The target was a TetR/AcrR family transcriptional regulator from Lactobacillaceae, possibly a single domain of it. Its site was a largely helical surface of aromatic and small nonpolar side chains, addressed by a 93-residue minibinder.

Target sequence: MNKFIQKEYATFVDDITTHHFKELEQLLEVYFDYFKNNPAVLSAIVSASIEGFALRKQSDYLLDFFKTRIKNQQPAPIEIAYYSGAIFASLLYWRENDYQYSAAELAEHLAEKIKNDLLQTGEKIF

Starting binder: SFNAYVGVIVLAALLYQLPDDVLDRMEEMLEEMERTGERPTKEELREMFEYAGEREPDKRELADEVIRQLDNDPSLVDAAVDFLEEFFEERRQ

This is the structural model for those sequences.
Amino acid sequence: MNKFIQKEYATFVDDITTHHFKELEQLLEVYFDYFKNNPAVLSAIVSASIEGFALRKQSDYLLDFFKTRIKNQQPAPIEIAYYSGAIFASLLYWRENDYQYSAAELAEHLAEKIKNDLLQTGEKIF
Amino acid sequence: SFNAYVGVIVLAALLYQLPDDVLDRMEEMLEEMERTGERPTKEELREMFEYAGEREPDKRELADEVIRQLDNDPSLVDAAVDFLEEFFEERRQ
């Protein structure tokens, strides 16, 4: 692997593992706390059958989050949709199971899974 | 921003659950706000959502949450107007 490609990979790994990953974990904690503290909102989304709209807005927001924080390799839109779906499904599961974890624990768990997936994808590209 | 993302979702959740007579009045209010060619203000939008909560008490919590999000993030005002205009345009078809 030539020196140029090795530098790009190192920057990518640093972006994922150290500076911007903690911001993702913090975002997810705010997200989970919000819906826990405002349960009428999630109930209304389900009652109005607008889960698809909510997921699209999550995906748009998550894409913008990564666009401003990862310099070298943006996640493909399909990966954003995947992460968004996992986050929303985890929110629904968490609500249905009486919030059996703290928002911080759930956020850390999901952020770690997303980090590991991004790193695995980066290995295939670089 | 996170607040703008949440605000639009809450607004959509509210609008899709309101009865037609309430939505008709809200559309009239929006048209009145825009009659001068100026964009609606935060205060004018607050009045609209207060009306919705008064007419539909079981939706008051959602209406109040929309109002709270408008207070928290000034950029939501333009996003809310854009969504309202799109919603009522689609509804007319």

The binder's first helix ran from target Tyr31, Tyr34 and Tyr61 toward target Ala44 and Ile50, supported by helices 4 and 5. All structures and binding changes were computed, not measured. Each mutant was built on and compared with the reference, the best design up to that point. Residues belong to the binder unless assigned to the target.

## Mutant 1

The Ala13→Lys, Tyr16→Trp variant was scored against the starting design, and its predicted binding was far worse. No reliable pose emerged. Ala13 had rested against target Ala44, and Tyr16 against target Ile50; either larger side chain may have obstructed docking.

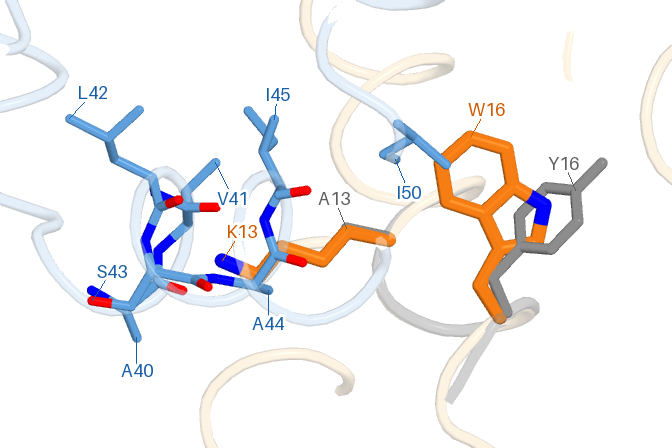
Ala13→Lys and Tyr16→Trp laid onto the earlier pose near target Ala44 and Ile50, with old side chains gray, new ones orange and target residues blue. Throughout, dashed lines are the polar contacts of just the one model drawn; some don't hold up in repeat predictions, and the text doesn't count them.

## Mutant 2

For Ala12→Ile with Glu65→Tyr, the computation gave much weaker binding. The complex could not be modelled confidently. Ala12 had touched target Phe53, and Glu65 in helix 4 had hydrogen-bonded to target Tyr34, so crowding or loss of that bond could have been responsible.

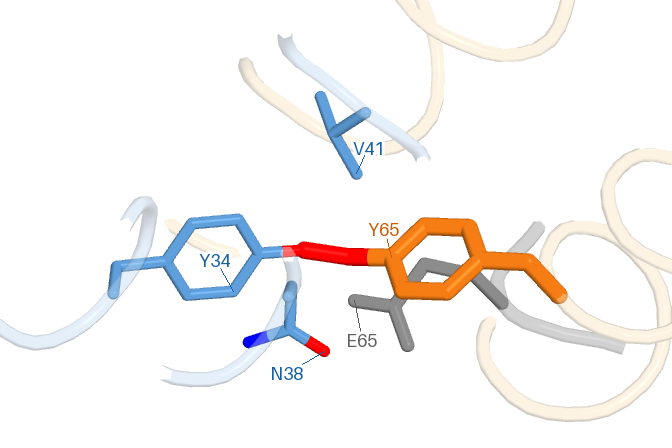
Glu65→Tyr beside target Tyr34, Asn38 and Val41.

## Mutant 3

With Tyr5→Phe and Tyr16→Lys, predicted binding was higher. Phe5 retained target Lys57, Gln58 and Tyr61 and added target Tyr31, while Lys16 still met target Ile50. Removing a hydroxyl may have suited the aromatic surroundings, although neither mutation was isolated. Both entered the reference.

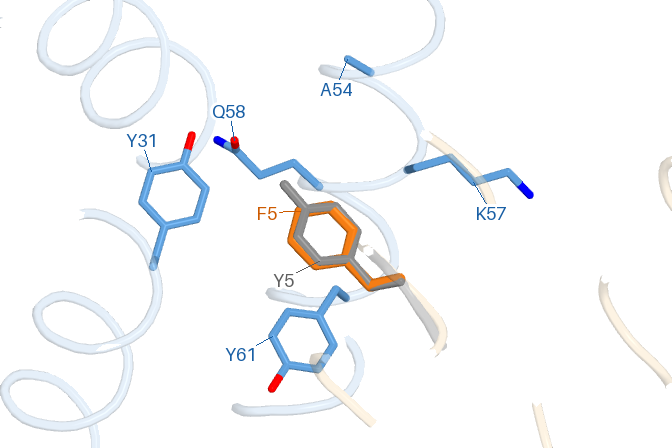
Tyr5→Phe among target Tyr31, Lys57, Gln58 and Tyr61.

## Mutant 4

When Lys16→Glu and Gln17→Trp were introduced, modelled binding declined. Glu16 still touched target Ile50, whereas position 17 exchanged target Ala48 for target Ala44 and Ser47. Either the charge reversal or the bulky indole could have been unfavorable.

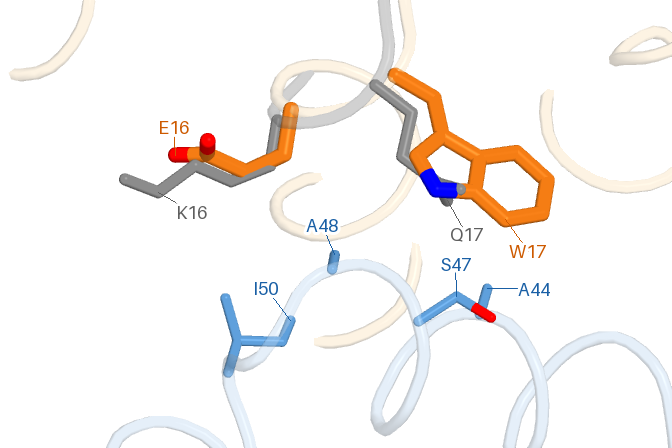
Gln17→Trp and Lys16→Glu near target Ala44, Ser47, Ala48 and Ile50.

## Mutant 5

The Lys16→Arg variant was predicted to bind about as well as the reference. Arg16 kept target Ile50 and also reached target Ala48. The two long, basic side chains appeared interchangeable, and lysine was retained.

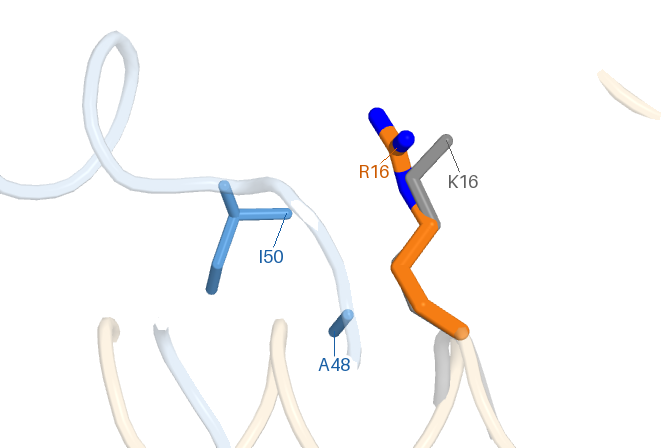
Lys16→Arg beside target Ala48 and Ile50.

## Mutant 6

Phe5→Tyr with Val6→Ser gave much weaker computed binding. Both positions kept their partners, and Gln69 gained a hydrogen bond to target Tyr34, so the contacts did not explain the loss. A polar serine may have covered that target ring less well than valine, compounding any cost of the restored hydroxyl at position 5.

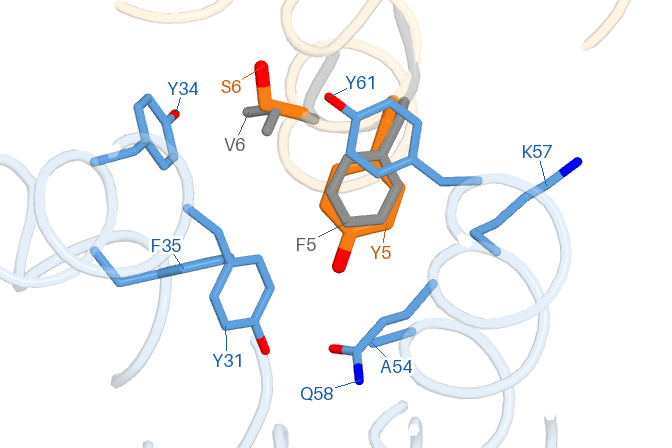
Phe5→Tyr and Val6→Ser near target Tyr31, Tyr34 and Tyr61.

## Mutant 7

For Val6→Leu with Gln17→Tyr, predicted binding was lower. Leu6 extended beyond target Tyr34 to target Phe35, and Tyr17 hydrogen-bonded to the backbone of target Ser47. However, Phe2 traded target Tyr34 for target Leu27, suggesting that added bulk had shifted the start of the helix.

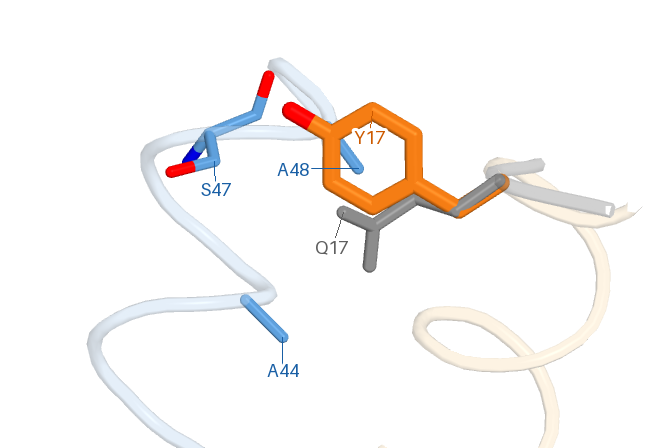
Gln17→Tyr beside target Ala44, Ser47 and Ala48.

## Mutant 8

On introduction of Phe2→Leu and Leu62→Met, predicted binding fell sharply. Phe2 had nestled among target Val30, Tyr31, Tyr34 and Tyr61, with a backbone hydrogen bond to the last; Leu2 kept only the valine. Met62 still met target Ala44, but Glu61 and Glu65 lost their packing against target Ala40 and Tyr34, respectively. Loss of the aromatic ring was a plausible cause.

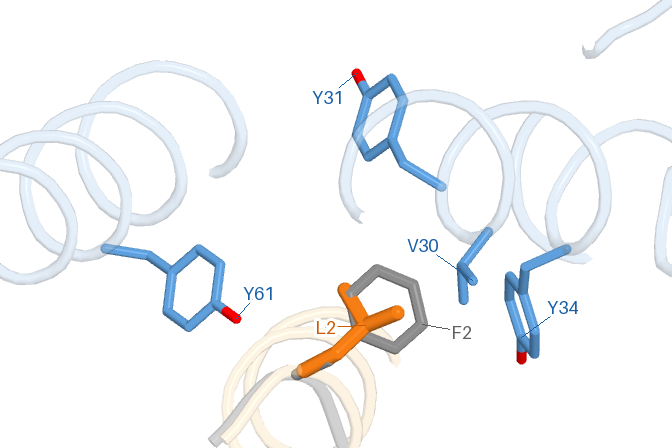
Phe2→Leu among target Val30, Tyr31, Tyr34 and Tyr61.

## Mutant 9

The Val10→Ala variant was judged equivalent to the reference in predicted binding. Alanine still reached target Val41, which Glu65 now also touched, and Gln17 gained a hydrogen bond to target Ser47. Valine's extra methyl groups seemed dispensable, but the reference was unchanged.

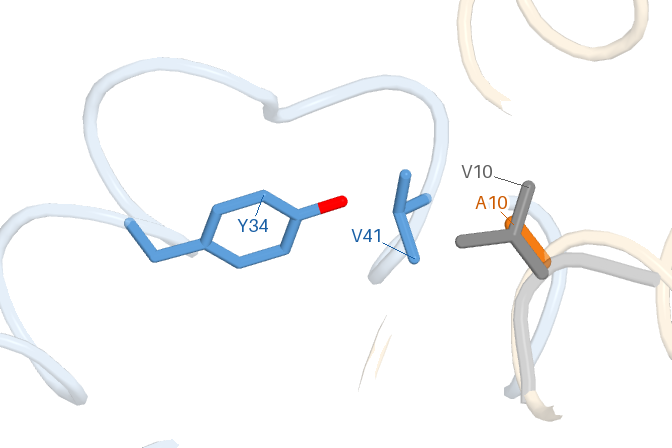
Val10→Ala near target Tyr34 and Val41.

## Mutant 10

Tighter binding was computed for Ala79→Asp. Neither residue at this helix 5 position made persistent contact with the target, leaving the gain unexplained. An indirect effect on the binder's fold or charge was possible. Asp79 was carried forward.

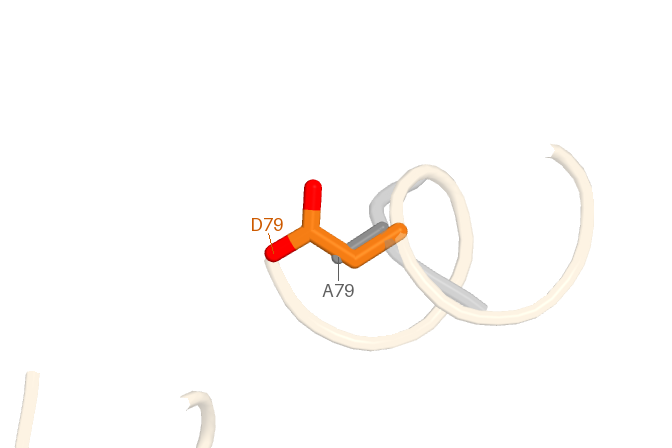
Ala79→Asp, with no target residue close enough to draw.

## Mutant 11

For Ala12→Leu, modelled binding was lower. Leucine kept target Phe53 and added target Ile50, while Val8 gained target Lys57. More contact thus brought no benefit. Together with the isoleucine in mutant 2, this suggested limited room at position 12.

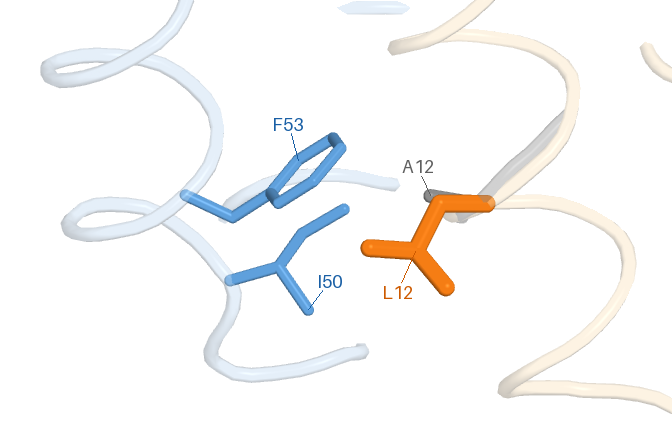
Ala12→Leu against target Ile50 and Phe53.

## Mutant 12

When Phe5→Gln and Gln17→His were introduced, predicted binding declined steeply. Gln5 kept target Tyr61 but lost target Tyr31, Lys57 and Gln58, probably because a flexible amide could not replace the ring's broad surface. His17 added target Ala44 and a hydrogen bond to target Ser47, and Leu62 gained target Val41, without rescuing the pair.

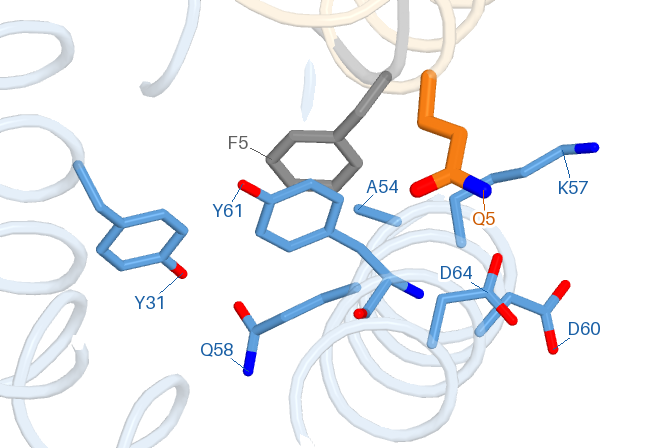
Phe5→Gln near target Tyr31, Lys57, Gln58 and Tyr61.

## Mutant 13

The Lys16→Leu variant was scored against the reference, and its predicted binding was worse. In this reference Lys16 spanned target Ala48 and Ile50. Leucine touched only the alanine, and Gln17 lost its own contact there. Reach or positive charge apparently mattered more than hydrophobicity, consistent with the tolerance of arginine.

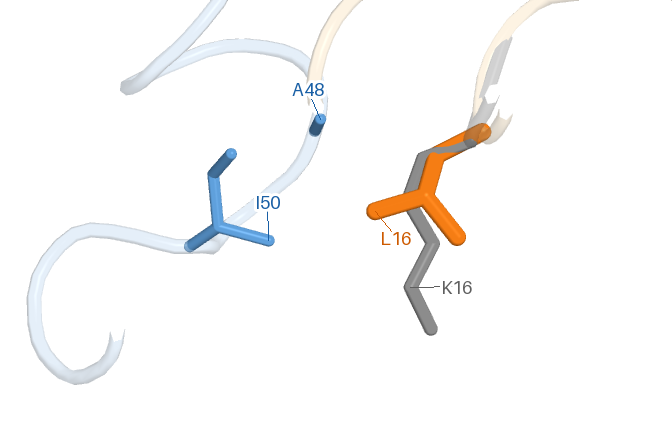
Lys16→Leu beside target Ala48 and Ile50.

## Mutant 14

Computed binding was much weaker for Phe2→Trp with Val8→Trp. Trp2 kept target Val30, Tyr31 and Tyr34 but lost both the packing and the backbone hydrogen bond with target Tyr61. Trp8 reached past target Phe53 to target Lys57, which Ile9 no longer touched. One or both indoles were probably too large.

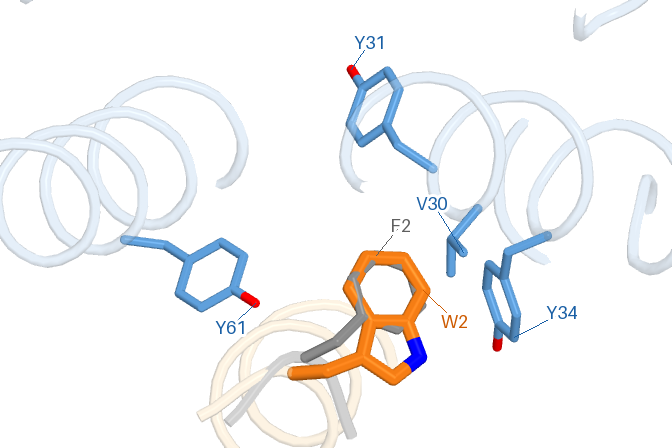
Phe2→Trp among target Val30, Tyr31, Tyr34 and Tyr61.

## Mutant 15

With Ile9→Val and Gln17→Leu, predicted binding was higher. The smaller Val9 preserved contact with target Ile45, Ala54 and Lys57. Leu17 covered target Ala44, Ser47 and Ala48, where glutamine had met only the last. A nonpolar side chain plausibly suited this alanine-rich patch, but the contributions were not separated. Both mutations joined the reference.

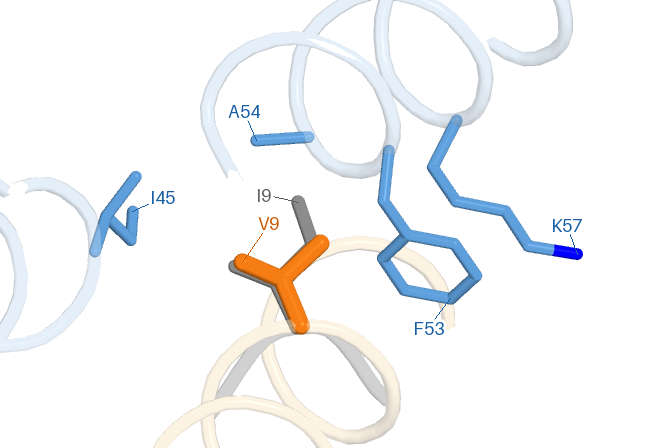
Ile9→Val near target Ile45, Phe53, Ala54 and Lys57.

## Mutant 16

After Phe5→Tyr and Ala13→Gln were introduced, modelled binding dropped markedly. No dependable pose was found. Because earlier designs had docked with Tyr5, the likelier obstacle was glutamine in the space where Ala13 had met target Ala44.

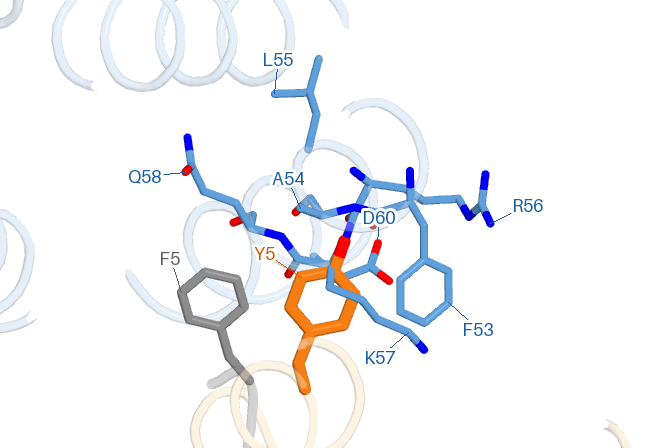
Phe5→Tyr laid onto the earlier pose near target Ala54, Lys57 and Gln58.

## Mutant 17

The Phe5→Leu, Ala13→Arg variant was predicted to bind far worse than the reference. Its placement on the target was again uncertain. Leucine removed the ring that had lain against target Tyr31 and Tyr61, while arginine, like lysine and glutamine before it, may have been too long to fit opposite target Ala44.

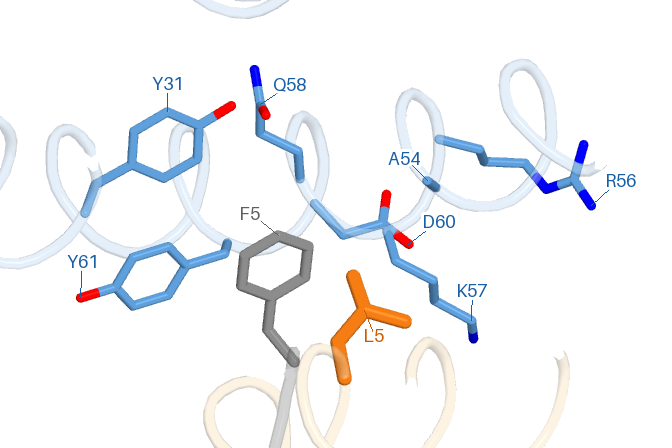
Phe5→Leu laid onto the earlier pose near target Tyr31, Lys57, Gln58 and Tyr61.

## Mutant 18

Essentially unaltered binding was computed for Val22→Ile with Leu84→Gln. These positions, in helices 2 and 5, had no lasting contact with the target before or after mutation, consistent with the neutral result. Neither change was kept.

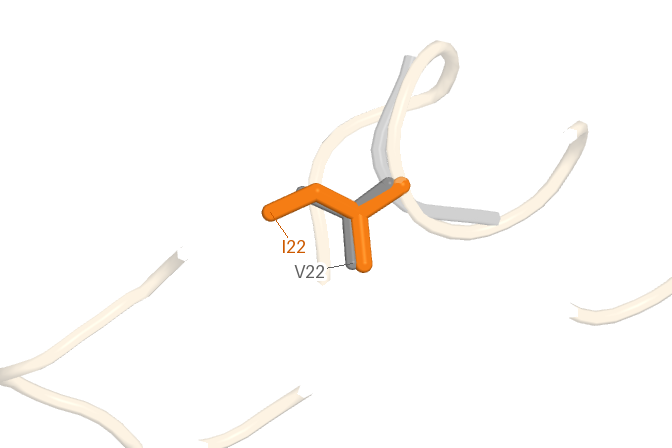
Val22→Ile, with no target residue within drawing range.

## Final design and target preferences

The best design was mutant 15, carrying Tyr5→Phe, Ile9→Val, Tyr16→Lys, Gln17→Leu and Ala79→Asp. It was predicted to bind far better than the starting binder, with a confidently modelled interface.

Final binder: SFNAFVGVVVLAALLKLLPDDVLDRMEEMLEEMERTGERPTKEELREMFEYAGEREPDKRELADEVIRQLDNDPSLVDDAVDFLEEFFEERRQ

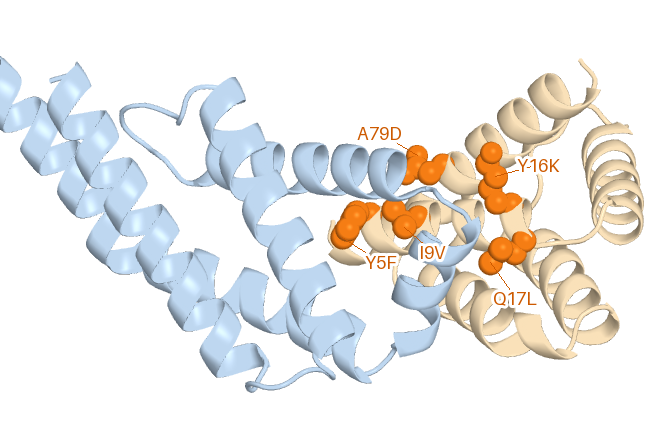
The final complex, with the target pale blue, the binder pale orange and side chains that differ from the start as orange spheres.

The predictions favored an interface carried by helix 1, with phenylalanines at positions 2 and 5 against the target's Tyr31 and Tyr61 region. The middle of the helix suited compact nonpolar residues: Val6 on target Tyr34, Val8 and Ala12 on target Phe53, Val9 on target Ile45 and Ala54, valine or alanine at position 10 on target Val41, and Ala13 on target Ala44. Farther along, the favored choices were a long basic residue at position 16, reaching target Ile50, and leucine at position 17. The best design also kept the hydrogen bond from Glu65 to target Tyr34 and benefited from Asp79, outside the interface.

The predictions argued against enlarging Ala12 or Ala13, replacing either phenylalanine, placing leucine at position 16, or putting aromatic rings at position 17. Most of these changes were tested in pairs, so individual attributions remained tentative. Overall, the models favored side chains sized to the available space over those that simply added contacts.